# Nanobody substitutions against a bacterial F420-dependent oxidoreductase

The target was a bacterial TIGR03668 family PPOX class F420-dependent oxidoreductase, or one domain of it.

Target sequence: MRRRAEEAHVARMATVHPRGWAHLVPIVFVLEGGVLYTSVDAKPKRTPELRRIRNIRSNPQVTVLLDHYDEAWEELWWVRLRGPARILEEGEERARAVALLREKYPQYRDMPPQGAVIAVDVEEWRGWAWRSLQ

Starting 120-residue nanobody: QVQLQESGGGLVQPGGSLRLSCAASGSTISSFIMGWYRQAPGKQREQVATINGRGSTNYADSVKGRFTISRDNAKNTVYLQMNSLKPEDTAVYYCNAFLLSTSGTMSESWGQGTQVTVSS

Predicted complex (target, then binder):
């Protein structure tokens, strides 16, 4: 059975705040080889998003939810991904992730991601789909 | 669509070792998250070990230090080396393949399972 996760251009990433709160934000992302990549900052280092990085350094466990809503509820699905995150500030892996992000999101072609890339090594997943209740 | 075939199960005494194999066909598994799961009678299926396309692994606490997951992409096969086996490891072991591709395509496949029995 196949799910059309390509319709999920935005996912939700949860990181754990040191005080125990979930920090939850929308992300754009790419997936390769069981790794999810997302950029922290799409603009020059004017206002970097440091909360996610601080949270990951404190607790590397990350959860990402991809989902699809449709008025025809038989088309509903979600996928939850979990794993430790890594912060990529430079190197070949970061460069590959940026190339993939620029392929998926035309907005990055004019303004490539400048900040760190968060790499989530997916180790656990759970999926649900209305049609797949069979 | 990837198809998975487990082998290597059987009867073994406590303290013994077994190596499970999961041969994949229909697609290459190099980009898949591969995993081993097990289900004992009357219990829910539980994750035993996973390995992603980069080789990053995760293990259930109950098997850490005793089990090792590995992959051989050239043979399109995943292995579970099980050492220091205990009666509590008795279960049907299933291979799982999960792909969420760069295009966003999701697929999941399960093998038929192989029985592992640890008994005196």
């Amino acid at each position: 059975m196949r799910r059309r996760a390509e319709e999920a251009h935005v996912a939700r990433m949860a990181t754990v705040h040191p005080r125990g709160w979930a920090h939850l934000v929308p992300i754009v992302f790419v997936l390769e080889g069981g790794v999810l990549y997302t950029s922290v900052d799409a603009k020059p280092k004017r206002t970097p998003e440091l909360r996610r990085i601080r949270n990951i350094r404190s607790n590397p466990q990350v959860t990402v939810l991809l989902d699809h809503y449709d008025e025809a509820w038989e088309e509903l699905w979600w996928v939850r991904l979990r794993g430790p995150a890594r912060i990529l500030e430079e190197g070949e892996e970061r460069a590959r992730a940026v190339a993939l992000l620029r392929e998926k999101y035309p907005q990055y072609r004019d303004m490539p991601p400048q900040g760190a890339v968060i790499a989530v090594d997916v180790e656990e997943w759970r999926g649900w789909a209305w049609r797949s209740l069979q | 669509q990837v198809q998975l075939q487990e082998s290597g199960g059987g009867l073994v005494q406590p303290g013994g070792s077994l190596r499970l194999s999961c041969a994949a066909s229909g697609s290459t598994i190099s980009s898949f998250i591969m995993g081993w799961y097990r289900q004992a009678p009357g219990k829910q299926r539980e994750q035993v070990a996973t390995i992603n396309g980069r080789g990053s692994t995760n293990y259930a606490d109950s098997v850490k230090g005793r089990f090792t997951i590995s992959r051989d992409n050239a043979k399109n096969t995943v292995y579970l080396q099980m050492n220091s086996l205990k009666p509590e490891d008795t279960a049907v072991y299933y291979c799982n393949a999960f792909l969420l591709s760069t295009s966003g395509t999701m697929s999941e496949s399960w093998g038929q399972g192989t029985q592992v029995t640890v008994s005196s």

All structures and binding effects described here were computed, not measured. Numbering is sequential along each chain and follows no antibody scheme.

In the starting model, the binder's CDR2 met an acidic patch, where R54 formed salt bridges with target E93 and D121. I33 of CDR1 lay against target G34 and V122. In CDR3, F98, L100 and M106 covered a hydrophobic surface including target L31, L66, V79, L81 and W125, while the loop's backbone made hydrogen bonds to the target's.

## 1. R54H + N58R

R54H + N58R ranked far worse than the start. Both sit in CDR2, where R54 had paired with target E93 and D121, and N58 had touched target E123. No reliable pose emerged, but a mostly neutral histidine would probably weaken those salt bridges.

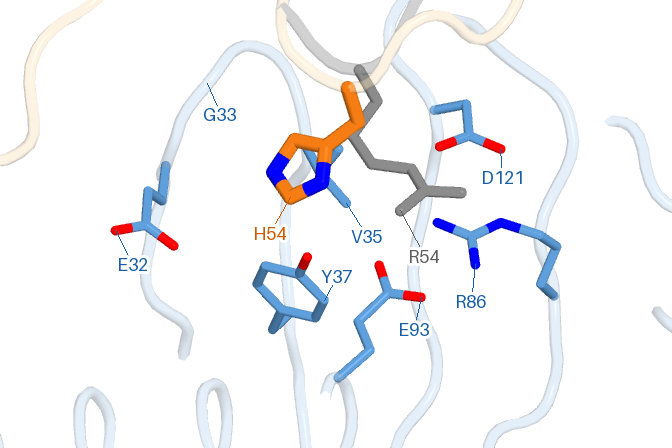
R54H near target E93 and D121, with the old side chain gray, the new one orange and target residues blue. The close-ups each come from a single predicted structure, whose polar contacts are dashed; some don't hold up in repeat predictions, and the text doesn't count them.

## 2. F98L + G104L

The calculation strongly disfavored F98L + G104L in CDR3. F98 had rested on target L81 and W125, and the backbone of G104 had bonded to target A5. Leucine may not fit where glycine did, though the candidate could not be placed confidently.

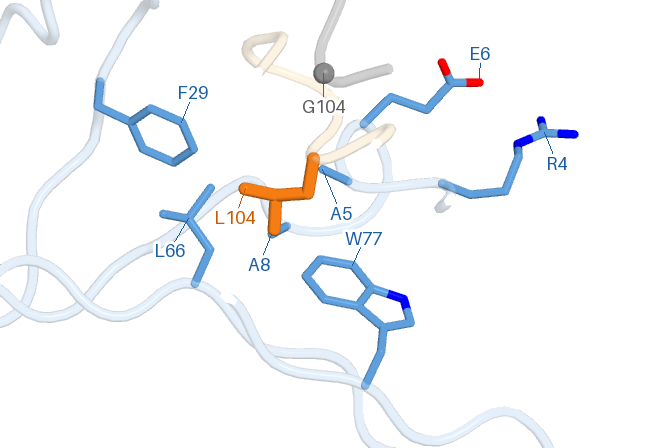
G104L laid onto the earlier pose, near target A5, F29 and W77.

## 3. I33F + T105Y

I33F + T105Y had a negative predicted effect, so the start remained the best design so far. I33 had fitted against target G34 and V122, while T105 had touched target R2 and hydrogen-bonded to E6. The new pose was uncertain; either ring might have crowded its site.

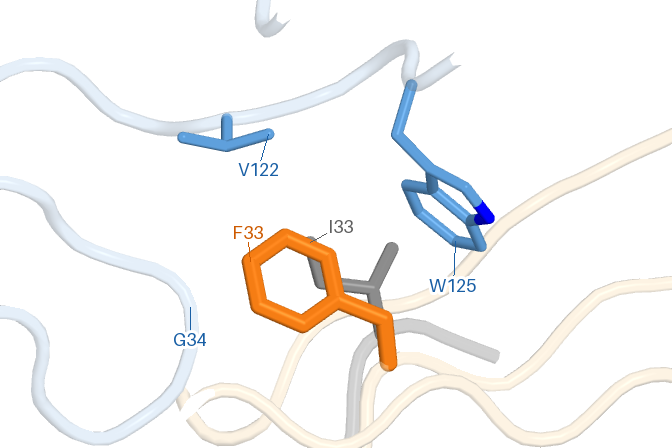
I33F beside target G34, V122 and W125.

## 4. S31N + S56R

S31N + S56R ranked far better and became the best design so far. In CDR1, N31 settled against target G33, which serine had only grazed. In CDR2, R56 turned simple contact with target D121 into a salt bridge, despite lying against the target's positive R86.

The pose shifted: binder R54 lost its bridge to D121, and Q47 replaced T50 in bonding to the backbone of target E123. Sharing the acidic patch between R54 and R56 plausibly helped, although neither substitution was tested alone.

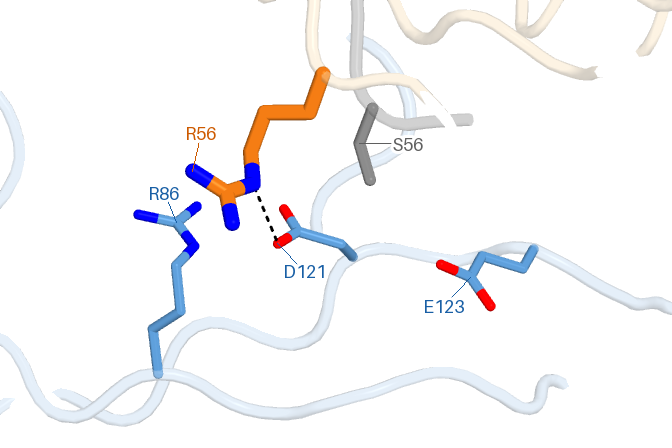
S56R with target R86, D121 and E123.

## 5. S101N + M106W

For S101N + M106W, the predicted effect was strongly negative. CDR3 position 101 only brushed target L31 before and after. W106 kept methionine's contact with target G127 and added R3, W77 and V79, while binder L100 lost V79. These contacts did not explain the drop.

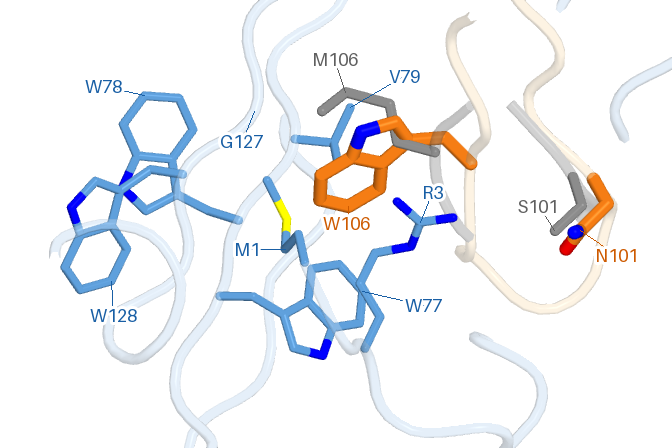
M106W and S101N with target R3, W77, V79 and G127.

## 6. I33K + S101P

I33K + S101P ranked far worse, leaving no dependable pose. I33 had been lying against target G34, V122 and W125, a largely nonpolar site where lysine's charge could be costly. Proline at 101, a position with little contact, may separately have distorted CDR3.

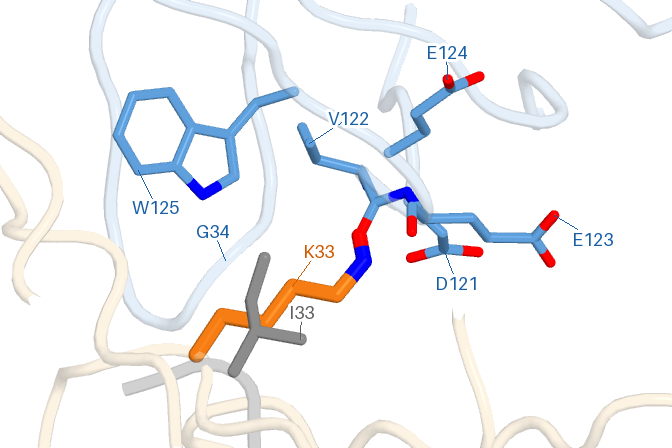
I33K near target G34, V122 and W125.

## 7. F98V + T102S

F98V + T102S was favored by the calculation and carried forward. The smaller V98 kept its contact with target W125. Whereas T102 had leaned on target K104, S102 hydrogen-bonded to target E7, paired backbones with A8 and touched F29.

Binder L100 and M106 also reached W125, although L100 left target L31, I33 left V122 and Q47 lost its bond. Smaller side chains may have let CDR3 settle more closely around W125.

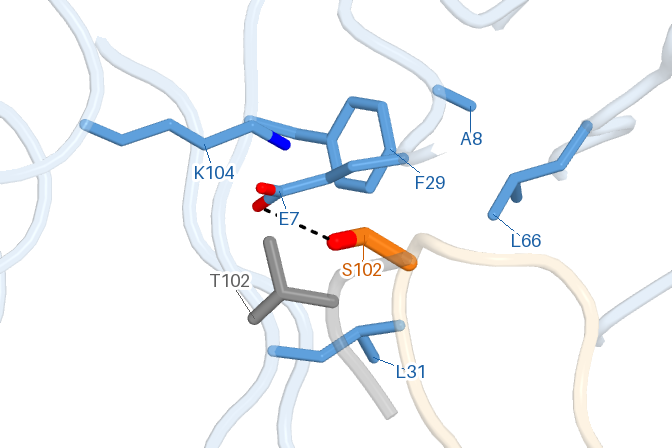
T102S among target E7, A8, F29 and K104.

## 8. L100P + S103F

Against this new reference, L100P + S103F ranked far worse. L100 had covered target L81, V122 and W125, and S103 had touched target A5. Proline would be expected to remove hydrophobic packing and constrain CDR3, but no trustworthy pose was available to check this.

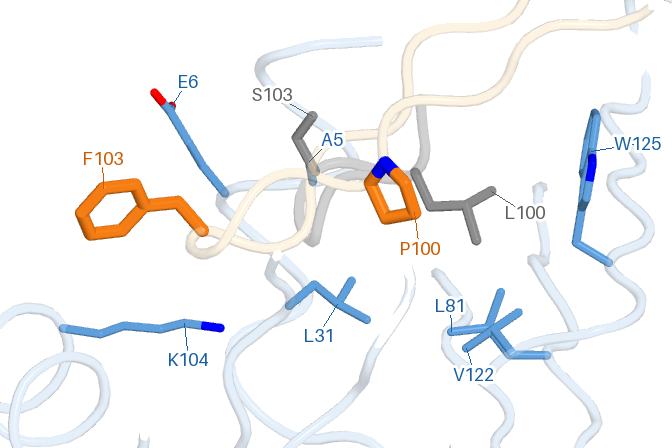
L100P and S103F with target A5, L81, V122 and W125.

## 9. R54K + S102N

R54K + S102N left the ranking essentially unchanged and was not kept. K54 exchanged arginine's salt bridges to target E92 and E93 for a pairing with target E32, near the like-charged R96. N102 gave up serine's bonds to target E7 and A8 but bonded to the backbone of L31. The gains and losses may have roughly cancelled.

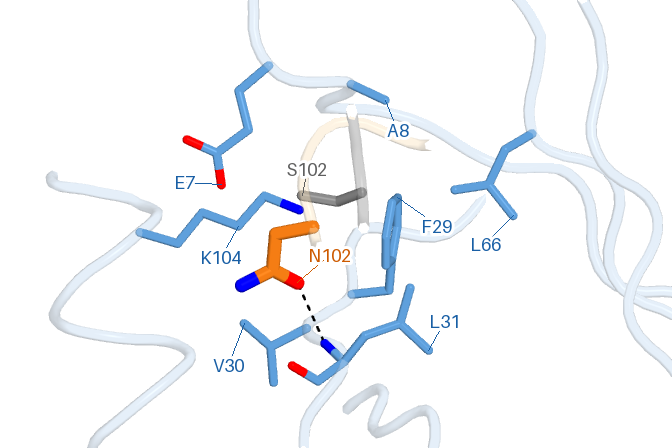
S102N with target E7, A8, V30 and L31.

## 10. R56G + V98K

R56G + V98K was heavily disfavored, and its placement was unresolved. Glycine removed the side chain that had paired with target D121, while lysine put a charge where V98 had met target W125. Either change could have been responsible.

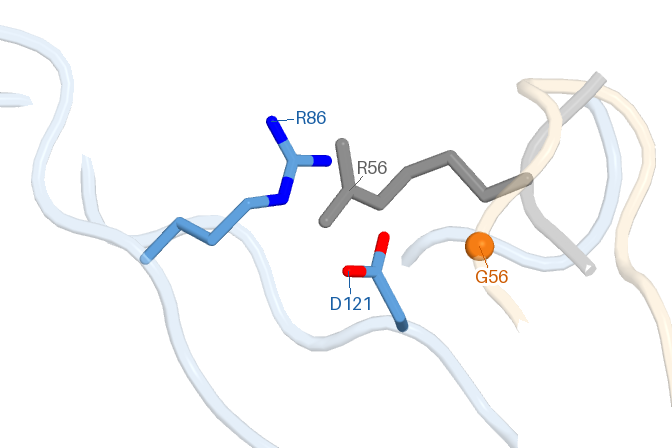
R56G beside target R86 and D121.

## 11. G53Y + L100R

A large negative effect was predicted for G53Y + L100R. G53 in CDR2 had paired backbones with target G33, a close approach that may leave little room for tyrosine. Arginine also seemed ill suited to L100's hydrophobic site on target L81, V122 and W125. The new contacts could not be established.

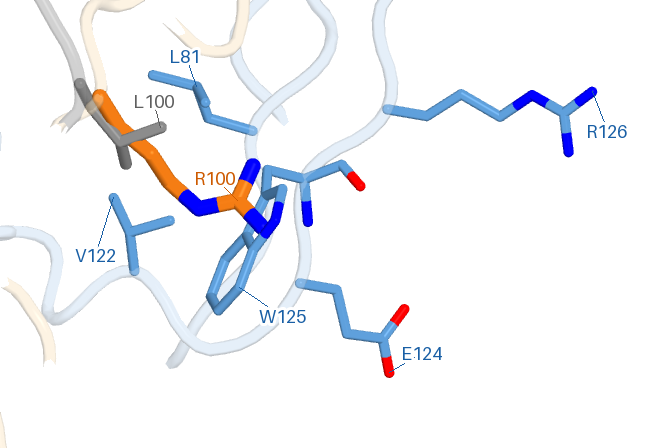
L100R laid onto the earlier pose, near target L81, V122 and W125.

## 12. S102F + S103W

The candidate S102F + S103W ranked far worse and gave no convincing pose. These CDR3 serines had nestled against target A5, E7, A8 and F29. Large rings probably overfilled that space, and phenylalanine lacks serine's hydrogen-bonding hydroxyl.

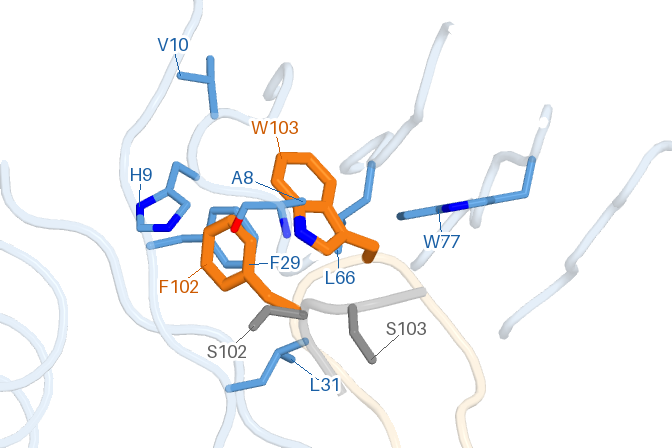
S102F and S103W laid onto the earlier pose, near target A8, F29 and L31.

## 13. I33T + R54M

The calculation sharply disfavored I33T + R54M. T33 retained target W125 but lost G34. Uncharged M54 only skimmed the surface, giving up the salt bridges to target E92 and E93. Lost charge pairing was a likely contributor, inseparable here from the reduced packing at binder position 33.

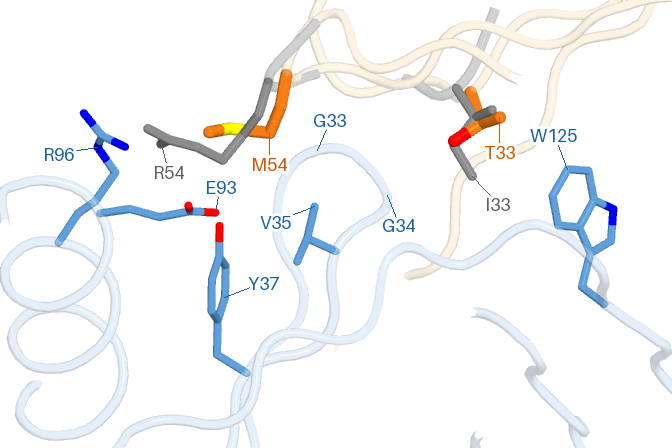
R54M and I33T with target G34, V35, E93 and W125.

## 14. I33W + V98R

I33W + V98R ranked far worse. Both original side chains had touched target W125, with I33 also meeting target G34. The pose was unreliable, but added bulk and charge around the same tryptophan offered a plausible explanation.

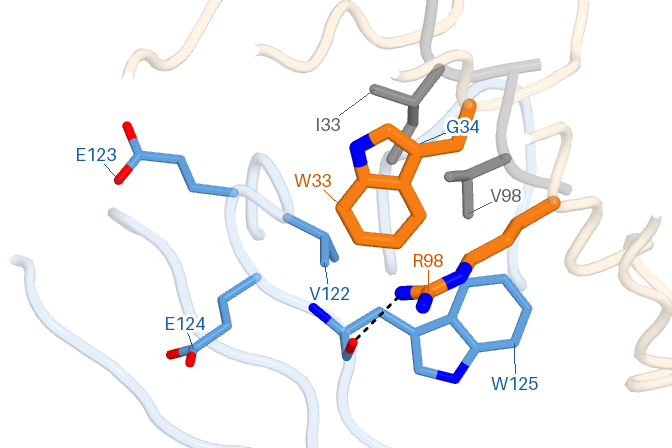
I33W and V98R near target G34, V122 and W125.

## 15. M106W + S107E

The predicted effect of M106W + S107E was positive, making it the best design so far. W106 covered target V79, W125, R126 and G127, as methionine had, and position 107 still made no lasting contact. Binder N52 gained a hydrogen bond to target D121, while L100 lost target L81.

M106W had also appeared in the strongly disfavored candidate 5. The broad ring may have suited the CDR3 arrangement that followed F98V + T102S, or the different accompanying substitution may have decided the result.

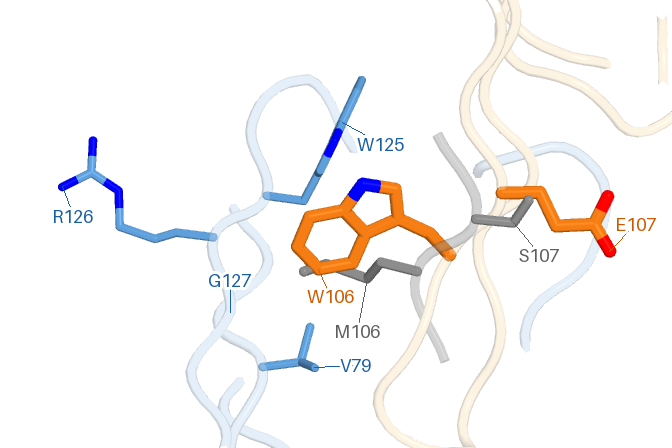
M106W and S107E with target V79, W125, R126 and G127.

## 16. N52T + N58R

N52T + N58R was strongly disfavored. In CDR2, T52 lost asparagine's hydrogen bond to target D121 and hardly reached the surface. R58 added a salt bridge to the existing contact with target E123, but binder R54 lost its bridge to target E92. The new pairing apparently did not compensate.

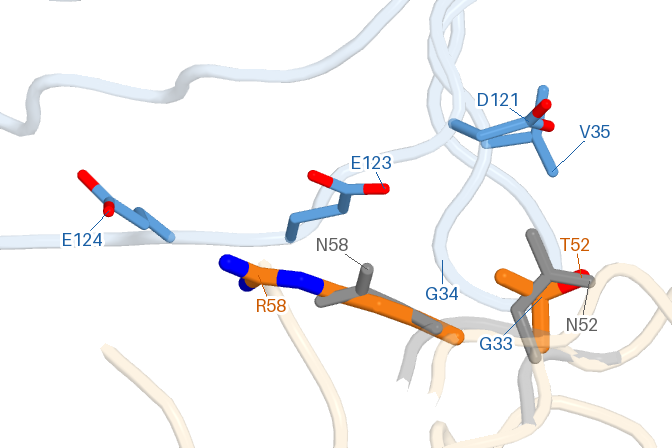
N52T and N58R near target G33, D121 and E123.

## 17. I33R + R54K

I33R + R54K ranked far worse, with no well-defined pose. I33 had touched target G34 and W125, and R54 had paired with target E92 and E93. Since R54K had been tolerated in candidate 9, albeit in another context, losing the compact, nonpolar I33 seemed the likelier cause.

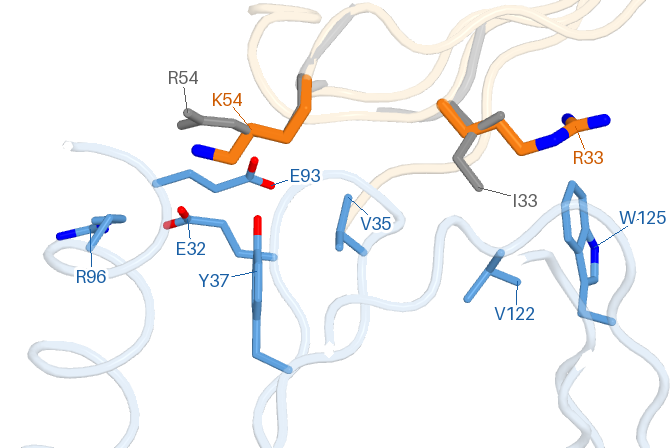
R54K and I33R laid onto the earlier pose, near target E32, E93 and W125.

## 18. R56D + V98M

R56D + V98M had a strongly negative predicted effect. R56 had formed a salt bridge with target D121, which aspartate would be expected to repel. Methionine lengthened the side chain that had faced target W125, but without a credible pose its role remained unclear.

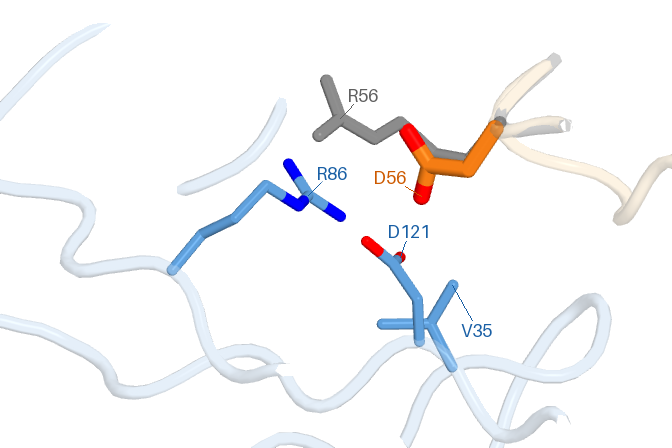
R56D laid onto the earlier pose, near target V35, R86 and D121.

## The final design

Candidate 15 was the best overall. It carried S31N + S56R + F98V + T102S + M106W + S107E, ranked far better than the start and had a confidently predicted interface.

Final sequence: QVQLQESGGGLVQPGGSLRLSCAASGSTISNFIMGWYRQAPGKQREQVATINGRGRTNYADSVKGRFTISRDNAKNTVYLQMNSLKPEDTAVYYCNAVLLSSSGTWEESWGQGTQVTVSS

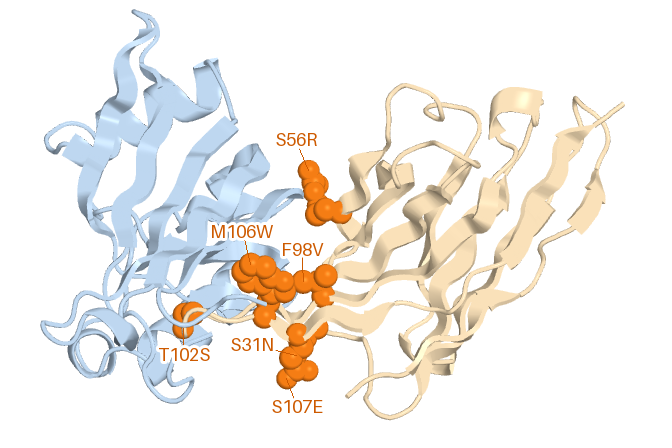
The final complex, with the target pale blue, the binder pale orange and side chains that differ from the start as orange spheres.

## What this target wants from a binder

The predictions favor a positively charged CDR2 facing the acidic patch, with binder R54 reaching target E92 and E93, and R56 and N52 engaging target D121. Between them, binder G53 pairs backbones with target G33.

They also favor nonpolar packing around target W125, supplied by binder I33, V98, L100 and W106, although tryptophan at 106 was favored in only one of its two settings. A small polar residue at binder position 102 suits the loop's approach to target A8 and F29.

Because substitutions came in pairs, these preferences remain inferences. The calculations argue against removing positive charge at binder positions 54 or 56, replacing I33, adding charge at 98 or 100, introducing proline at 100 or 101, and placing bulky side chains at 53 or 102–104. Extra positive charge is not favored everywhere: both candidates containing N58R ranked far worse.